# Side-chain changes in a nanobody designed against TorD

The target was the cytoplasmic chaperone TorD from Sphingomonas: MEQLSPTDALREAISRVGSQSAMGRLVGVTQAAVWGWLKLNKPLPAEHVLLVERETGIPKEVLRPDIYPDDSATPRASLEPAR

The starting nanobody, numbered sequentially along its chain, was: DVQLVESGGGLVQPGGSLRLSCAASGDKLERYVNGWYRQAPGKQRELVATILISGIIVYADSVKGRFTISRDNAKNTVYLQMNSLRPEDTAVYYCNAFPPRRRRWFGDYWGQGTLVTVSS

The predicted pose of the binder on its target:
Amino acid sequence: MEQLSPTDALREAISRVGSQSAMGRLVGVTQAAVWGWLKLNKPLPAEHVLLVERETGIPKEVLRPDIYPDDSATPRASLEPAR
Amino acid sequence: DVQLVESGGGLVQPGGSLRLSCAASGDKLERYVNGWYRQAPGKQRELVATILISGIIVYADSVKGRFTISRDNAKNTVYLQMNSLRPEDTAVYYCNAFPPRRRRWFGDYWGQGTLVTVSS
């Protein structure tokens, strides 16, 4: 498993939490809202990303790469490696 | 790296109890999502119970009220107390530790599994 799509990351987060109902309780929404995200292949909503990262360990850069870019993907042309 | 070793499996009568242990080395389990999963022959692996990083606990509906997951941070060990066992609980039980904050997320840690057989 190299990298998950944002929708697959949401499915994995729900699996780690245990269920859609448990995810709903964790992030303060109904189970139906969580089900709706999955049905429509949506990523985790932005307002829940930091909490879900904290509780599940799935990086915010995987949950929402459109909001939190992966620093390891940054070009290495700078002098960063010279630390 | 974290290494996980399950123990405590065995043969038990219906209605009986077992306690599974998952001892970890290499890092502190309190920083991880820790879970117990099981896989019966011919079935997909399923979640039994999980402890989230802050200590929030979730159970599968099929085991709620019968199984208790706990974590002893001083011993770096996760437990699964299984009571009121049924034949359908027969499976290989795996413990899992999902690492926090990996940039590319290259997997999680699993033990080798411990067999639980519930049979008269």

All structures and binding outcomes described here were computational predictions, and none was measured experimentally.

## 1. L52Y, S54R and R103H

Together, L52Y and S54R in CDR2 and R103H in CDR3 were predicted to impair binding severely. In the starting design, the first template, L52 lay against target V17, L26 and E55, S54 hydrogen-bonded to E55, and R103 was peripheral. The mutant could not be placed reliably, perhaps because the larger side chains crowded CDR2.

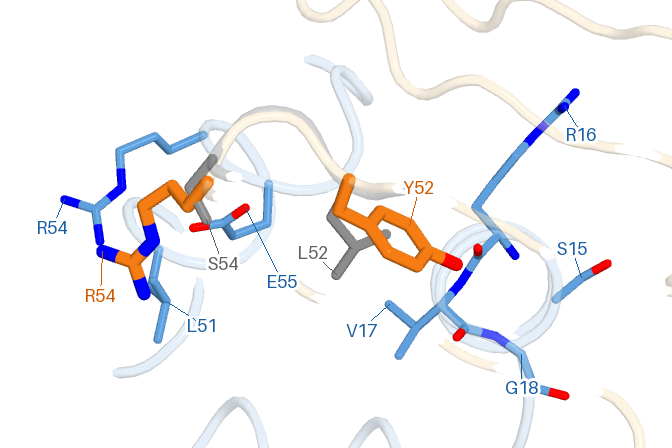
L52Y and S54R overlaid on the earlier pose near target V17 and E55, with old side chains gray, new ones orange and target residues blue. Here and below, any dashes link polar atoms that lie close in one sampled model; some don't hold up in repeat predictions, and the text doesn't count them.

## 2. I53W, S54T and P99G

The predicted effect of I53W, S54T and P99G was strongly negative. Binder I53 had rested against target R54 and E55 and shared a backbone hydrogen bond with E55, whereas P99 in CDR3 only grazed target G57. No dependable pose emerged. Added bulk beside E55 or a more flexible CDR3 could have been responsible.

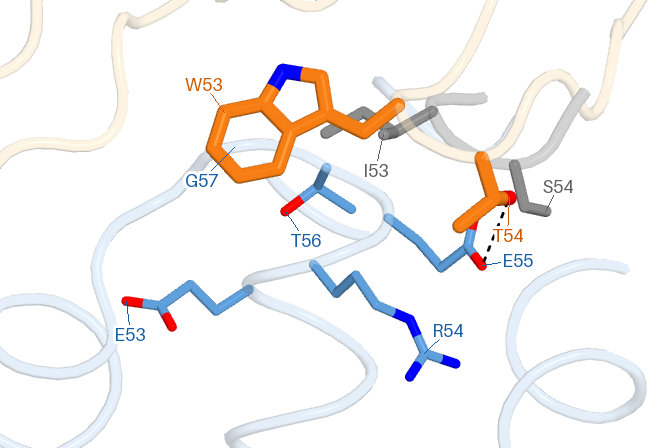
I53W and S54T with target R54, E55 and T56.

## 3. V58N, R104Y and F106L

The mutant carrying V58N, R104Y and F106L was expected to be a much stronger binder, and it became the template. In a shifted pose, N58 in CDR2 kept the valine's contact with target A22 and added hydrogen bonds to target R25 and the V17 backbone. In CDR3, R104 had only brushed target E2, but Y104 settled against target P59 and V62. L106 made no lasting contact, and F106 had scarcely reached the target. The amide's polar partners and the ring's nonpolar ones both offered plausible explanations, though neither change was tested alone.

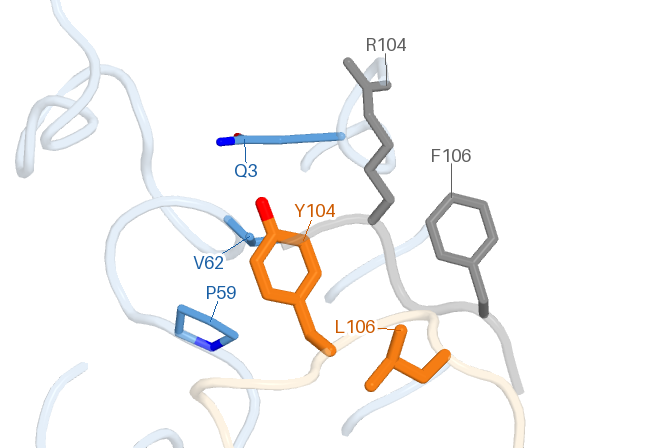
R104Y and F106L with target Q3, P59 and V62, the old binder overlaid on the new pose.

## 4. I56Y and Y104M

Combining I56Y with Y104M was expected to hurt considerably. In CDR2, Y56 leaned on target L26, which the isoleucine had only skimmed. M104 retained the tyrosine's contacts with target P59 and V62 and also reached L4 and I58, while binder I53 gained target T56. These broader contacts did not explain the loss.

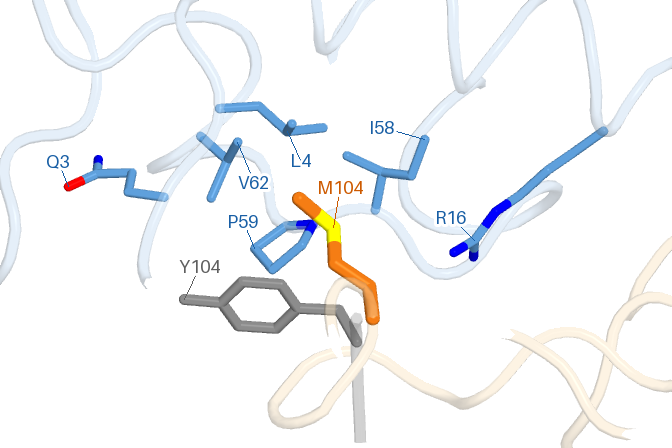
Y104M with target L4, I58, P59 and V62.

## 5. L52P and Y104P

With L52P and Y104P, the nanobody was predicted to bind far worse. The changes removed the leucine beside target V17, L26 and E55 and the ring beside target P59 and V62, and the resulting pose was uncertain. Proline restricts the backbone and lacks an amide hydrogen, so either loop may also have been distorted.

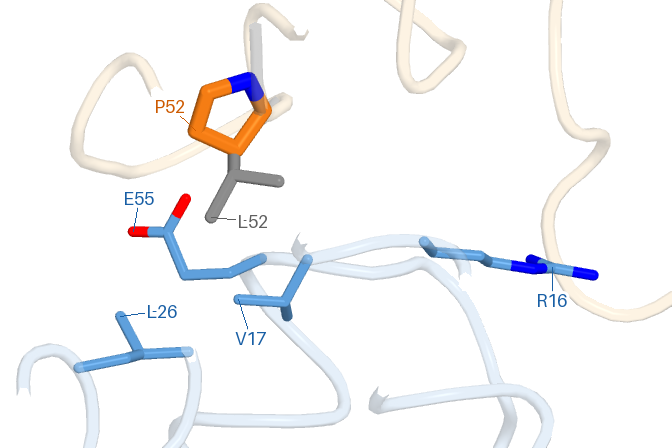
L52P overlaid on the earlier pose near target V17, L26 and E55.

## 6. S54Q and R101L

S54Q and R101L were predicted to impair binding. Q54 lay against target R54 and E55 and kept the backbone hydrogen bond to E55, but lost the serine's side-chain bond. In CDR3, R101 had formed a salt bridge with target E53, a backbone bond with G57 and a contact with P59, whereas L101 only grazed the last two. Binder Y104 also left target P59 and V62, and a new contact between binder R103 and target D70 apparently did not compensate.

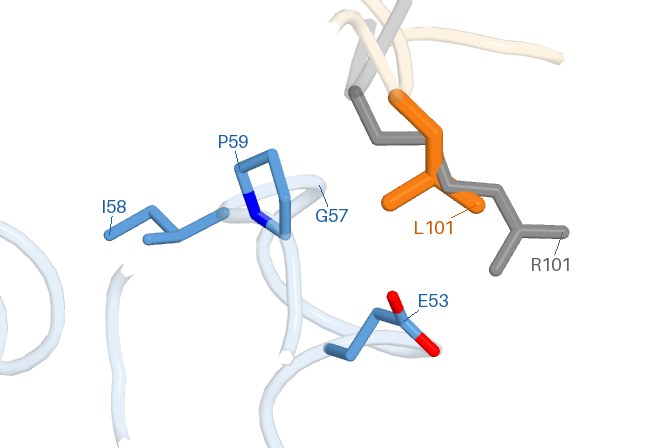
R101L with target E53, G57 and P59.

## 7. L52I, I56T and N58Y

The CDR2 changes L52I, I56T and N58Y were expected to give a much weaker binder. No reliable complex was obtained. Tyrosine was unlikely to reproduce the bonds from N58 to target V17 and R25, and isoleucine, which branches nearer the backbone, may have fitted the leucine's site poorly. Binder I56 had made only marginal contact.

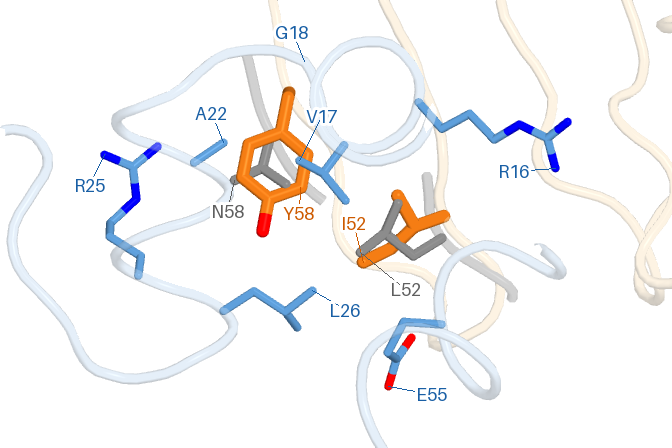
L52I and N58Y with target V17, A22, R25, L26 and E55.

## 8. V33K, I53T and N58V

For V33K, I53T and N58V, the predicted effect was heavily negative. V33 in CDR1 had rested on target T56, and binder I53 on target E55. The mutant had no well-defined pose. It put a long, charged residue and a small, polar one at these nonpolar positions, and valine at binder position 58 could not form the asparagine's side-chain bonds. Any of these could have contributed.

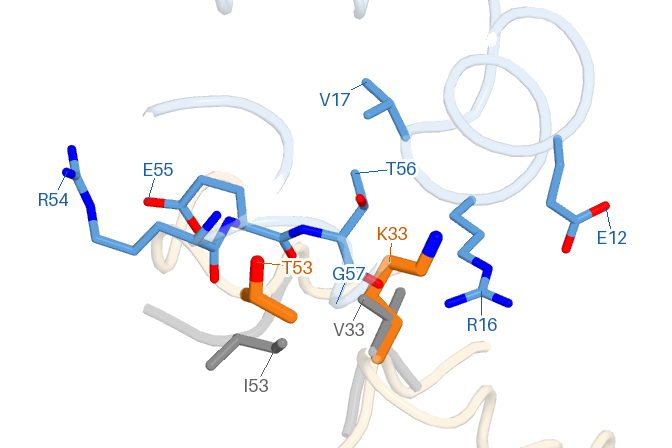
V33K and I53T overlaid on the earlier pose near target E55 and T56.

## 9. L52D and R101K

The pair L52D and R101K was expected to hurt badly. Lysine preserved the charge that had paired with target E53, but aspartate placed a negative charge where leucine had met the target's nonpolar V17 and L26 and acidic E55. That mismatch seemed the likelier cause, although the pose was too uncertain to confirm it.

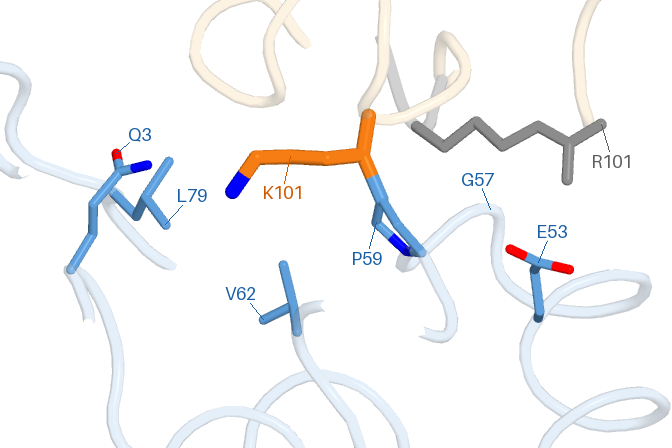
R101K with target E53, G57 and P59.

## 10. L52Q and N58Y

Binding was predicted to be much worse with L52Q and N58Y. Again, the mutant could not be positioned with confidence. Glutamine made binder position 52 polar, and tyrosine replaced the compact amide bonded to target V17 and R25. Neighboring CDR2 contacts around V17 may thus have failed together.

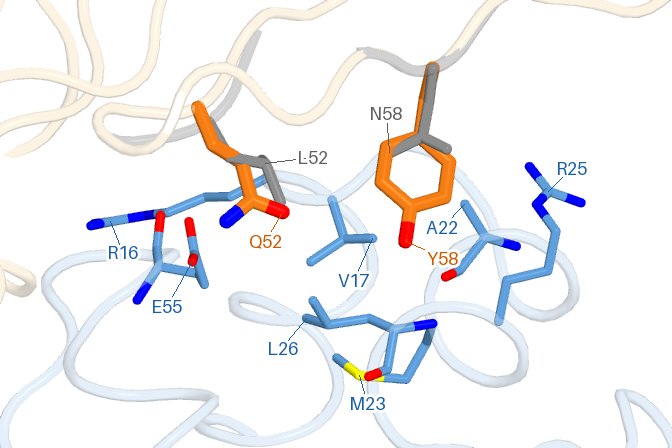
L52Q and N58Y overlaid on the earlier pose near target V17, A22, R25 and L26.

## 11. I53P, P99V and R101L

I53P, P99V and R101L were predicted to impair binding greatly. P53 still touched target E55 but lost the backbone hydrogen bond, which proline cannot donate. V99 lacked the backbone bond from P99 to target R16, and L101 kept only the arginine's backbone bond to target G57. As the pose shifted, binder N58 lost its hydrogen bonds and Y104 left target P59. New CDR2 contacts with target G18, R25 and L26 seemed insufficient to offset this.

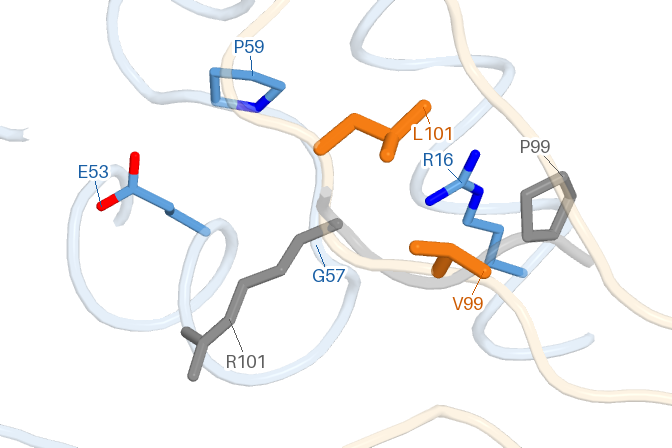
R101L and P99V with target R16, E53, G57 and P59.

## 12. P99V and P100F

Replacing adjacent CDR3 prolines through P99V and P100F was predicted to improve binding, and this mutant became the template. P100 had only brushed target G57, whereas F100 lay across target I58, P59 and V62. The pose moved, bringing binder F98 to target I58, binder I53 to target T56, and binder R102 into a salt bridge with target D70. V99 lost steady contact, and binder R101 gave up its salt bridge, backbone bond and contact with target P59. Covering a hydrophobic patch with an aromatic ring probably outweighed those losses, although F100 was not tested alone.

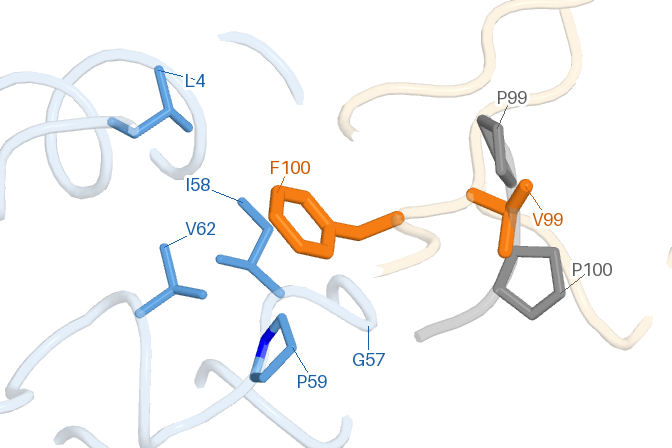
P100F and P99V with target I58, P59 and V62, the old binder overlaid on the new pose.

## 13. S54I, F100V and D108N

A far weaker binder was expected from S54I, F100V and D108N. No trustworthy pose was found. The changes removed the hydroxyl bonded to target E55, shrank the side chain covering target I58, P59 and V62, and neutralized the CDR3 salt bridge to target R16. Their separate costs could not be resolved.

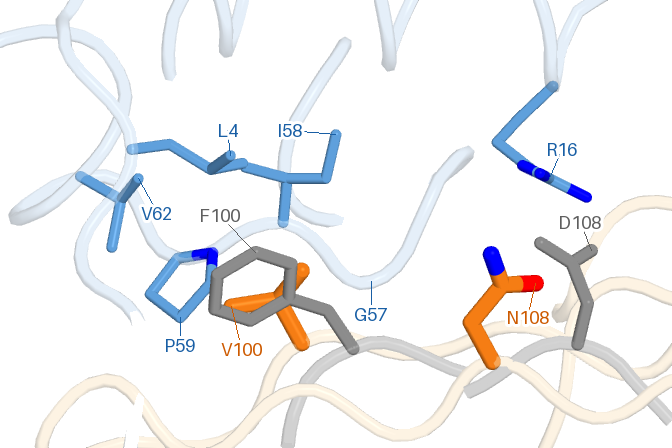
F100V and D108N with target R16, I58, P59 and V62.

## 14. I53L and R103G

I53L and R103G were expected to help, and both were carried into the template. L53 kept the isoleucine's backbone bond to target E55 and its contacts with E55 and T56. Neither arginine nor glycine at binder position 103 engaged the target steadily, while binder L52 lost target L26 and binder W105 lost target Q3. The contacts therefore did not account for the gain, which may have reflected loop conformation.

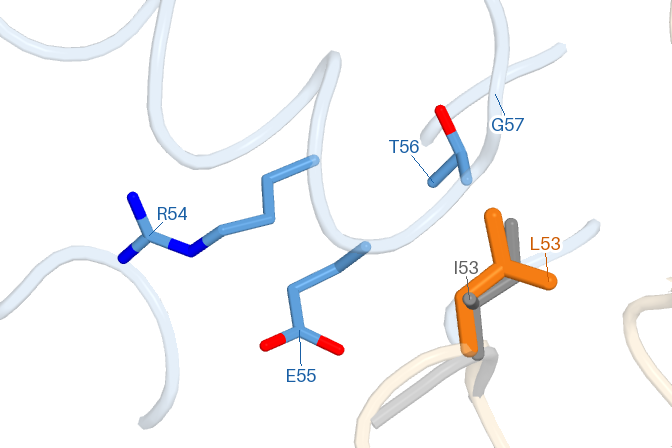
I53L with target R54, E55 and T56.

## 15. I56Y and F98T

The predicted effect of I56Y with F98T was sharply negative. Y56 again turned a glancing contact with target L26 into a closer one. In CDR3, T98 stayed against target R16 but no longer reached target I58, as the phenylalanine had. That lost hydrophobic contact may have mattered, but I56Y had also appeared in mutant 4 and could have shared responsibility.

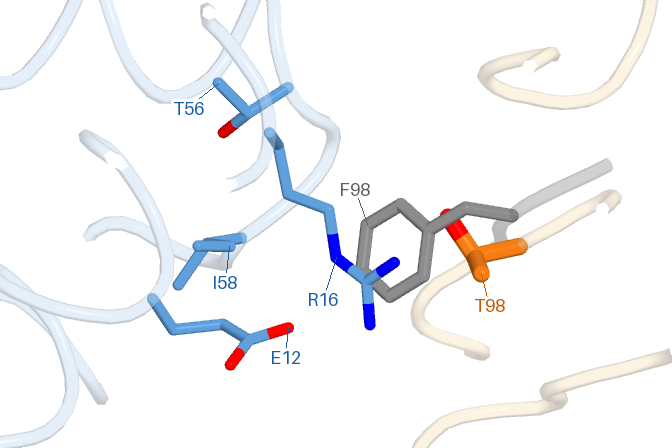
F98T with target R16 and I58.

## 16. S54A and R102S

The mutant with S54A and R102S was predicted to bind much worse. Its placement on the target was unreliable. Binder R102 no longer had a stable partner in this template, so the loss of the serine hydroxyl bonded to target E55 was the more evident explanation. An indirect effect on CDR3 remained possible.

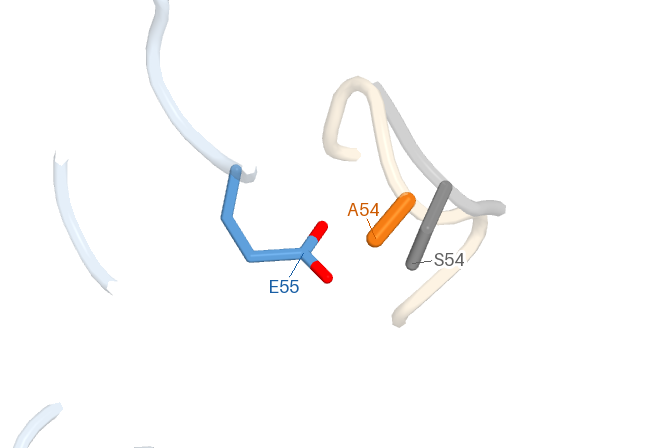
S54A overlaid on the earlier pose near target E55.

## 17. I56K, N96Y and L106N

Introducing I56K, N96Y and L106N was expected to hurt substantially. K56 formed a salt bridge with target E55, which the isoleucine had only grazed. In CDR3, Y96 remained as marginal to target R16 as the asparagine had been, and N106 lost the leucine's contact with target E12. The pose shifted, separating binder L52 from target V17 and breaking the bonds from binder T50 to the target R16 backbone and from binder N58 to target R25. The new charge pair apparently could not repay these disruptions.

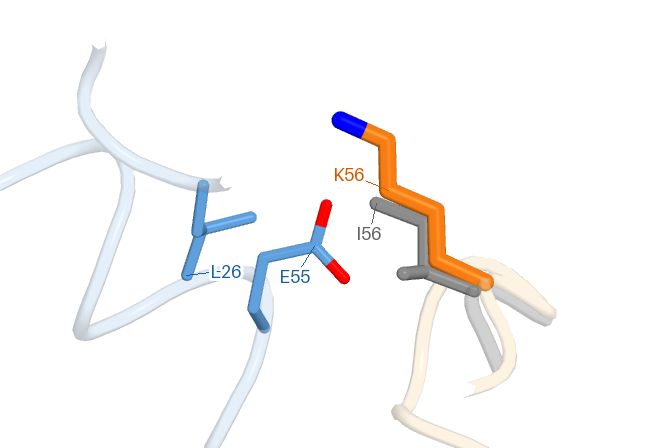
I56K with target L26 and E55.

## The resulting design and the preferences of TorD

Mutant 14 was the best design overall and was predicted to bind far better than the start, with a confidently modelled interface. It carried I53L, V58N, P99V, P100F, R103G, R104Y and F106L.

Its sequence was: DVQLVESGGGLVQPGGSLRLSCAASGDKLERYVNGWYRQAPGKQRELVATILLSGIINYADSVKGRFTISRDNAKNTVYLQMNSLRPEDTAVYYCNAFVFRRGYWLGDYWGQGTLVTVSS

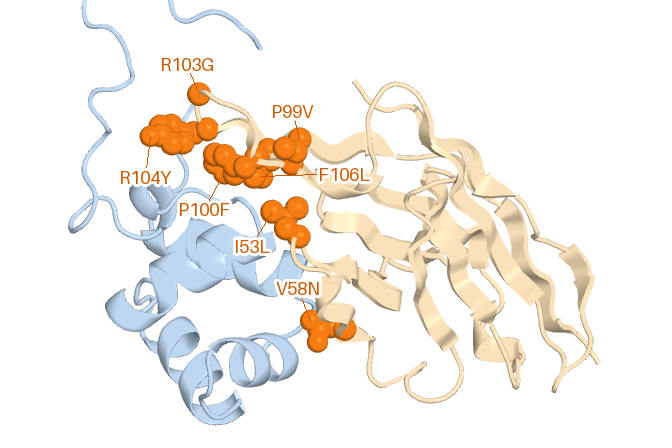
The final complex, with the target pale blue, the binder pale orange and side chains differing from the start as orange spheres.

The predictions favored a closely fitted CDR2. Leucine at binder position 52 met target V17 and E55, leucine at 53 combined nonpolar contact with a backbone bond to E55, and serine at 54 offered E55 a small hydroxyl-bearing side chain. Asparagine at binder position 58 linked target R25 and the V17 backbone, while binder T50 bonded to the target R16 backbone and binder V33 rested on target T56.

In CDR3, the predictions favored aromatic residues at positions 98, 100 and 104 over the target's hydrophobic I58, P59 and V62, with Y104 also hydrogen-bonding to target D70. An acidic residue at binder position 108 complemented target R16, and L106 lay against target E12.

Because changes always came in groups, these preferences remained inferences. The predictions disfavored every mutant that replaced binder L52, S54, I56 or N58, put proline in CDR2, or removed one of the aromatic rings at positions 98, 100 and 104. They gave no support to adding a contact or salt bridge at the expense of the established CDR2 hydrogen bonds.